# Shaping a nanobody against a Vulgatibacter response regulator

The target is a two-component system response regulator from Vulgatibacter.

Target sequence: MHRHRVLLLEDEPELAELLIELLADLSYEVERAATMSEALSSLSKSTPCAIVADLTLPDVARADVVTRLRTRSKGASIVLMSAISSQDLEALGKREGVDGVIAKPFDLEHFERSIVLACRHEAREEAESEAEQQNV

Starting nanobody, numbered sequentially along the chain: QVQLVETGGGLVQAGGSLRLSCATSGFTVSDYVSGWYRQAPGKERELVASIYRKGLTQYADSVKGRFTISRDNAKNTISLEMNSLKPDDTAVYYCNIQSFRGGYTSNWGQGTQVTVSS

All structures and binding outcomes here are computed predictions, with nothing measured.

## Design 1: R53L

Arg53, in the binder's CDR2, lies against target Glu21 and forms salt bridges with it and Asp25. Replacing it with leucine is predicted to boost binding.

Leu53 gives up both salt bridges but still rests against Glu21. Exposed ion pairs often contribute little because water competes for the charges, and leucine may cover the glutamate's carbon stem without the cost of immobilizing a long side chain. This design becomes the template, the best so far and the basis for further replacements.

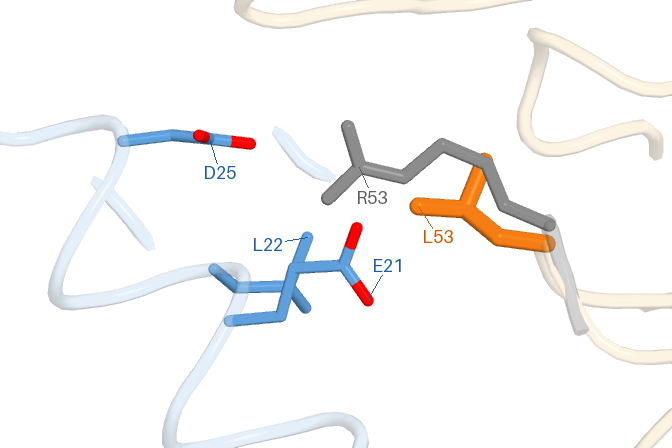
R53L beside target Glu21, Leu22 and Asp25, with the old side chain gray, the new one orange and target residues blue. These views use one predicted model apiece and draw its polar contacts as dashes; the text follows the consensus of the predictions, so the two can differ.

## Design 2: F100Y and Y104H

Both replacements fall in CDR3. Binder Phe100 nestles among target Leu22, Asp25, Leu26, Leu108, Phe111 and Glu112, while binder Tyr104 touches target Leu108 and Glu109. With tyrosine and histidine in their respective places, predicted affinity is lower.

His104 keeps the same partners, but Tyr100 shifts to target Leu18, Glu21 and Leu22, hydrogen bonding to Glu21. Binder Leu56 also gains a backbone hydrogen bond to target Glu14. The added hydroxyl may draw the ring out of its largely hydrophobic pocket, although the two effects cannot be separated. The template stays.

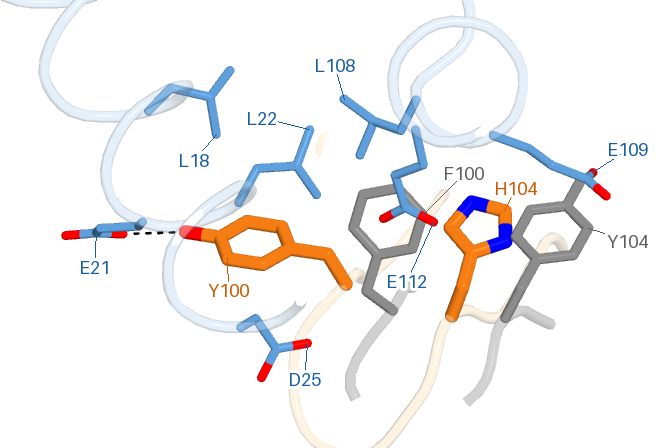
F100Y and Y104H with target residues including Leu18, Glu21, Leu22, Leu108 and Glu109.

## Design 3: Y104R

Arginine replaces binder Tyr104, whose ring leans on target Leu108 and Glu109. Predicted binding is essentially unchanged.

Arg104 keeps those neighbors, reaches target Leu22 and forms salt bridges with Asp25 and Glu112. Meanwhile, binder Phe100 trades target Asp25, Leu26 and Leu108 for Leu18 and Glu21. The new ion pairs may merely offset a less favorable seat for that ring. The replacement is not kept.

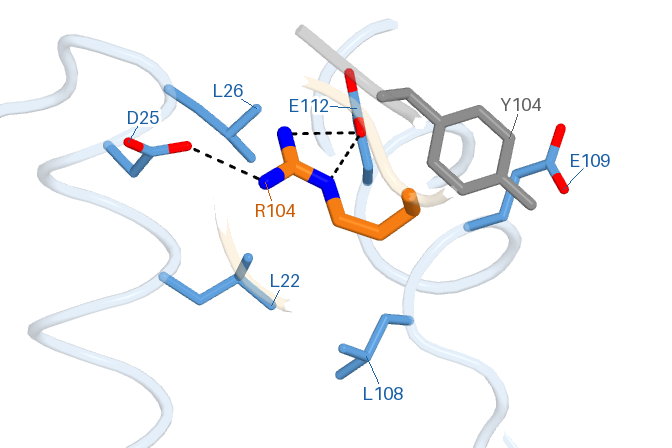
Y104R with target Leu22, Asp25, Leu26, Leu108, Glu109 and Glu112.

## Design 4: L56N

In the template, CDR2 residue Leu56 touches Leu15 on a target helix. With asparagine there, the nanobody is much less likely to bind, by the model.

No reliable arrangement of the complex emerges, so new contacts cannot be assigned. Asparagine is close to leucine in size but polar, which suggests that this spot needs a hydrophobic surface. The template keeps Leu56.

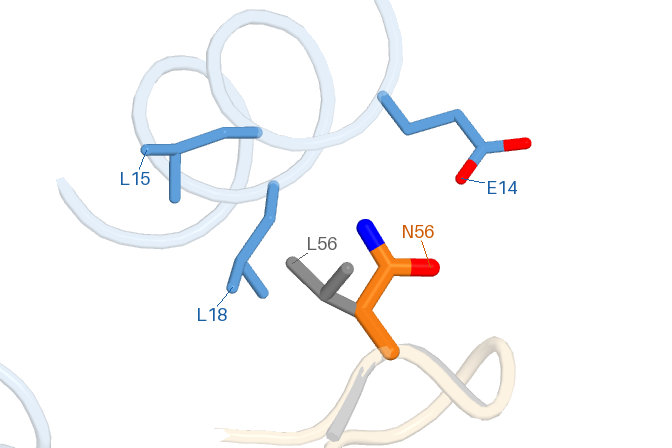
L56N laid onto the template's pose, with target Glu14, Leu15 and Leu18.

## Design 5: F100N

Binder Phe100 fills the pocket lined by target Leu22, Leu26, Leu108 and Phe111. Replacing it with asparagine is expected to hurt.

Asn100 retains only a link to target Glu112, now a hydrogen bond. A small amide probably cannot make up for the nonpolar surface that the ring buried, and the design is set aside.

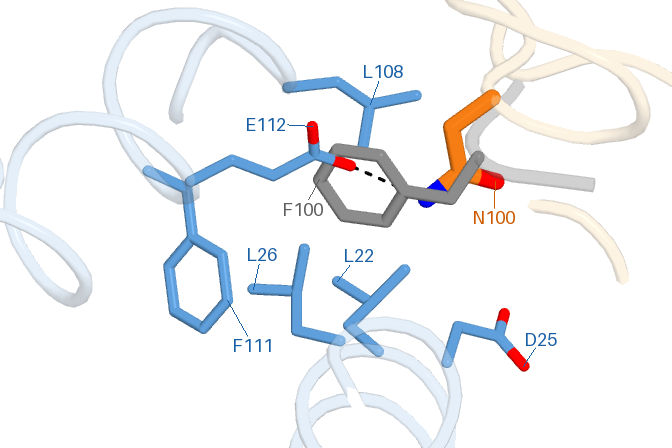
F100N amid target Leu22, Asp25, Leu26, Leu108, Phe111 and Glu112.

## Design 6: Q58M and R101E

Gln58 in CDR2 lies along target loop residues Lys104 and Pro105, and Arg101 in CDR3 forms a salt bridge with target Glu21 in the template. They become methionine and glutamate, respectively. The design is superior by the score.

Met58 keeps both loop contacts and adds target Phe106, while Glu101 has no lasting partner on the target. A flexible, nonpolar methionine plausibly suits the proline and phenylalanine rings, but neither replacement is tested alone, so neither can claim the gain. Both join R53L in the new template.

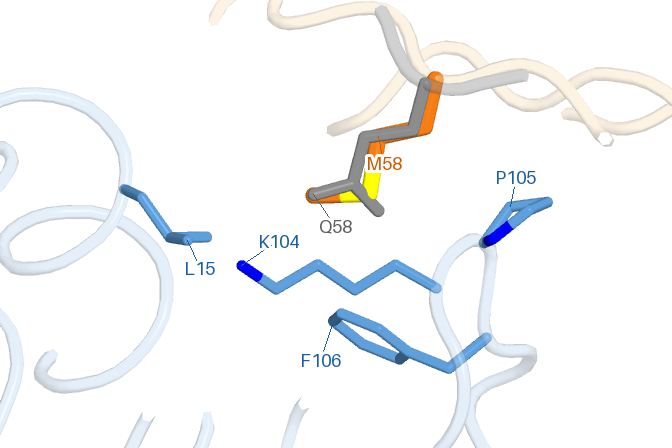
Q58M beside target Leu15, Lys104, Pro105 and Phe106.

## Design 7: K54R

CDR2 residue Lys54 rests against target Glu17 and pairs its charge with Glu17 and Glu21. An arginine replacement is expected neither to help nor to hurt.

Arg54 reproduces these contacts, suggesting that either positive side chain serves this acidic stretch of helix. The template retains lysine.

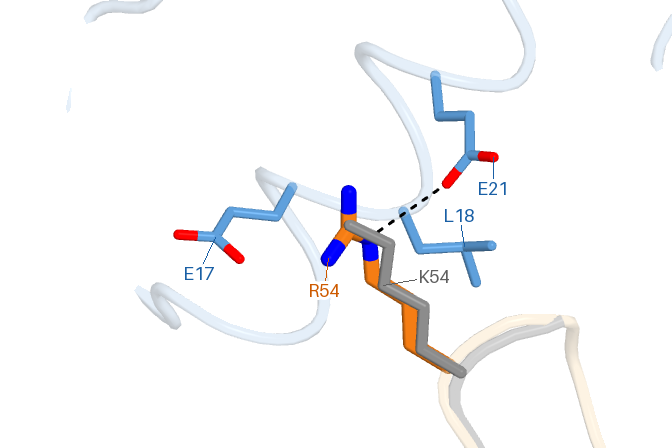
K54R facing target Glu17, Leu18 and Glu21.

## Design 8: Q98H and F100K

In CDR3, Gln98 touches target Leu108 and hydrogen bonds to its backbone, while Phe100 occupies the adjoining pocket. Changing them to histidine and lysine is predicted to diminish binding sharply.

His98 meets target Asp107 and Leu108 without that hydrogen bond, and Lys100 abandons the hydrophobic contacts for salt bridges with target Glu21 and Asp25. Binder Tyr37 loses its hydrogen bond to Asp107 and binder Tyr104 leaves Leu108, though binder Asp61 reaches target Ala83. An emptied pocket and the lost hydrogen bonds could both contribute. Neither replacement is kept.

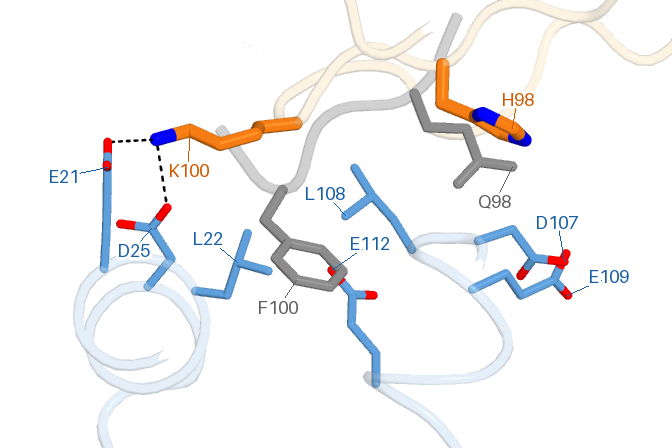
Q98H and F100K with target residues including Glu21, Asp25, Asp107 and Leu108.

## Design 9: Y52I and F100L

Tyr52 in CDR2 contacts target Leu18 and Phe106 and hydrogen bonds to the Phe106 backbone. It becomes isoleucine, while the binder's pocket-filling Phe100 becomes leucine. Predicted affinity is far lower.

The model cannot place this nanobody on the target with confidence. Both new side chains are hydrophobic, so greasiness alone seems insufficient at one or both sites; the reach and flat shape of a ring may matter. The template is unchanged.

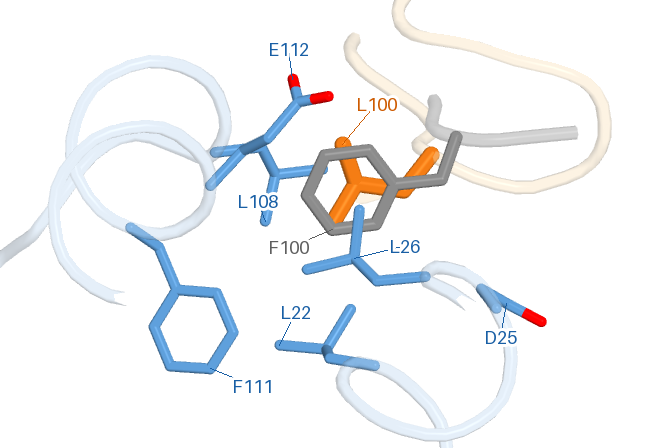
F100L with target Leu22, Asp25, Leu26, Leu108, Phe111 and Glu112.

## Design 10: F100W

Tryptophan takes the place of binder Phe100 among target Leu22, Asp25, Leu26, Leu108, Phe111 and Glu112. The design is markedly inferior by the score.

Trp100 touches all the same residues. Elsewhere, binder Tyr104 loses target Leu108 and binder Leu56 gains target Leu18. These small shifts do not readily explain so large a drop, though the bulkier ring may crowd the pocket. Phe100 stays.

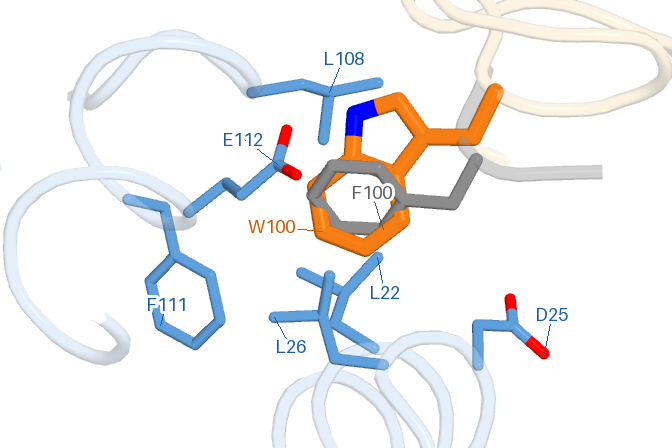
F100W among target Leu22, Asp25, Leu26, Leu108, Phe111 and Glu112.

## Design 11: L56Q and F100I

Binder Leu56, which now touches target Glu14 and Leu15, becomes glutamine, and binder Phe100, in its pocket between helices, becomes isoleucine. Together they are expected to hurt severely.

Gln56 moves to target Leu18, and Ile100 only grazes target Leu22, Asp25 and Leu108. Binder Tyr37 loses its hydrogen bond to target Asp107, which binder Gln98 now touches, while binder Asp61 gains a backbone hydrogen bond with target Ala83. Weakening two hydrophobic contact sites probably outweighs these additions, although each replacement's share is unknown. Both are dropped.

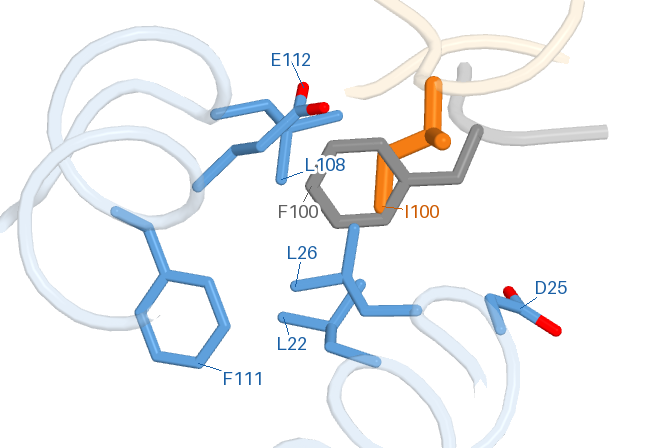
F100I with target Leu22, Asp25, Leu26, Leu108, Phe111 and Glu112.

## Design 12: Y52F

Binder Tyr52 sets its ring against target Leu18 and Phe106 and hydrogen bonds to the latter's backbone. Phenylalanine, the same ring without the hydroxyl, is predicted to diminish binding.

Phe52 preserves the ring contacts but loses the hydrogen bond. New contacts from binder Leu56 to target Leu18 and binder Ala60 to target Pro105 apparently do not compensate. Because only the hydroxyl differs, its bond is the likely cause. Tyr52 remains in the template.

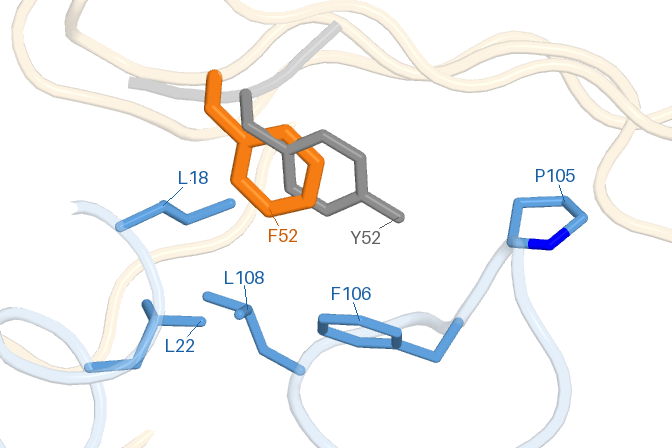
Y52F beside target Leu18, Leu22, Pro105, Phe106 and Leu108.

## Design 13: S99R

Ser99 in CDR3 makes only glancing contact with target Leu108. With arginine there, the nanobody is about as likely to bind, by the model.

Arg99 likewise just brushes Leu108, and binder Gln98 picks up target Asp107. Position 99 seems too peripheral for the added size and charge to matter. The replacement is not carried forward.

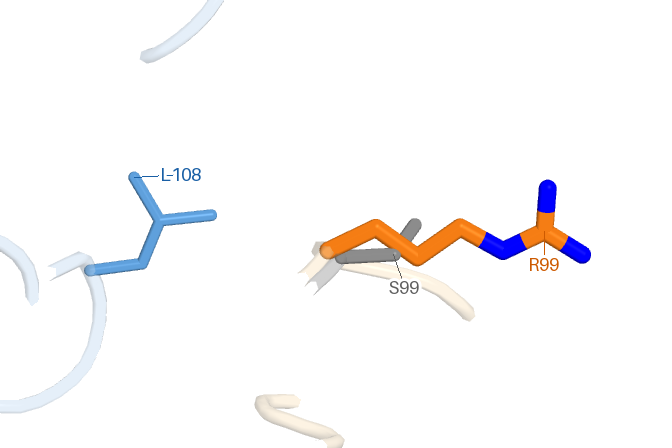
S99R near target Leu108.

## Design 14: F100W and Y104H

This design puts tryptophan in place of the binder's pocket residue Phe100, and histidine in place of Tyr104, which lies over target Leu108 and Glu109. Predicted affinity is much lower than the template's.

Trp100 hydrogen bonds to target Asp25 but misses Phe111, and His104 keeps only Glu109. Binder Leu56, Asp61 and Gln98 gain contacts with target Leu18, Ala83 and Asp107, respectively. Since F100W alone produces a large drop, it probably suffices to explain this one, and histidine offers no rescue. The template stands.

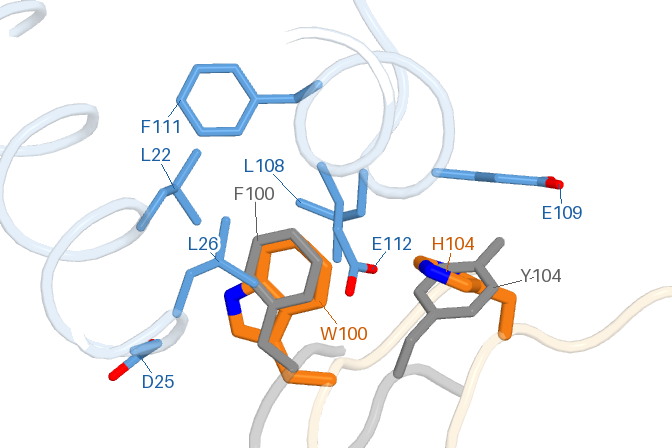
F100W and Y104H with target residues including Asp25, Leu108, Glu109 and Phe111.

## Design 15: Y104F

Phenylalanine replaces binder Tyr104 beside target Leu108 and Glu109. The design is roughly level with the template by the score.

Phe104 holds both contacts, and binder Gln98 adds one with target Asp107. Unlike Tyr52, this tyrosine makes no hydrogen bond to the target, which may be why its hydroxyl is dispensable. With no clear gain, the template keeps Tyr104.

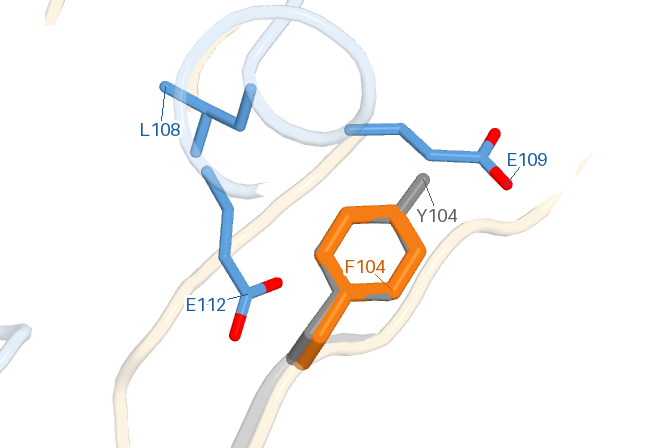
Y104F beside target Leu108, Glu109 and Glu112.

## Design 16: Y52V

Binder Tyr52, which spans target Leu18 and Phe106 and bonds to the loop backbone, becomes valine. The replacement is predicted to diminish binding greatly.

The modeled complex is too uncertain to reveal new contacts. Valine lacks both the hydroxyl and the ring, and its penalty exceeds phenylalanine's, suggesting that each feature contributes. It is not adopted.

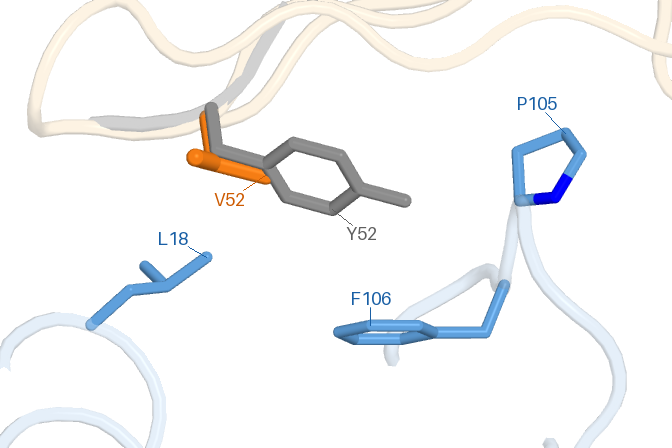
Y52V laid onto the template's pose, with target Leu18, Pro105 and Phe106.

## The final design and what the target wants

The best design overall is design 6, carrying R53L, Q58M and R101E. Its interface is modeled with confidence, and its predicted affinity is far higher than the starting nanobody's.

Final sequence: QVQLVETGGGLVQAGGSLRLSCATSGFTVSDYVSGWYRQAPGKERELVASIYLKGLTMYADSVKGRFTISRDNAKNTISLEMNSLKPDDTAVYYCNIQSFEGGYTSNWGQGTQVTVSS

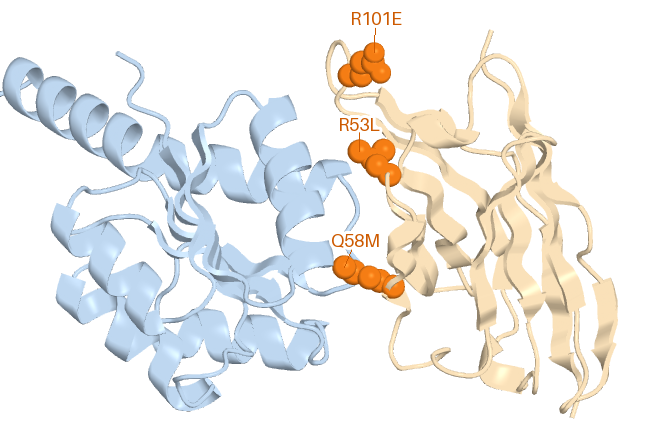
The whole final complex, with the target pale blue, the binder pale orange and side chains that differ from the start as orange spheres.

The predictions favor three well-fitted anchors on the binder. Position 100 prefers phenylalanine for the pocket formed by target Leu22, Leu26, Leu108 and Phe111. Every design that alters it fares worse, though only asparagine and tryptophan are tested alone. Position 52 prefers tyrosine, with its ring against target Leu18 and Phe106 and its hydroxyl bonded to the Phe106 backbone. Position 56 prefers leucine to a polar amide beside target Leu15.

Around these anchors, the model favors binder Leu53 against target Glu21, and Met58 on the target loop in combination with Glu101. Binder Gln98 hydrogen bonds to the target's Leu108 backbone, Tyr37 to Asp107, and Val33 and Leu47 add nonpolar contacts nearby, but their individual worth is untested. Binder positions 54, 99 and 104 tolerate the single replacements tried.

The predictions argue against shrinking or enlarging the aromatic anchors, removing the Tyr52 hydroxyl, or making the hydrophobic contacts polar. They also give little reason to chase salt bridges on this acidic surface: added ones bring no predicted gain, and both improved designs give some up.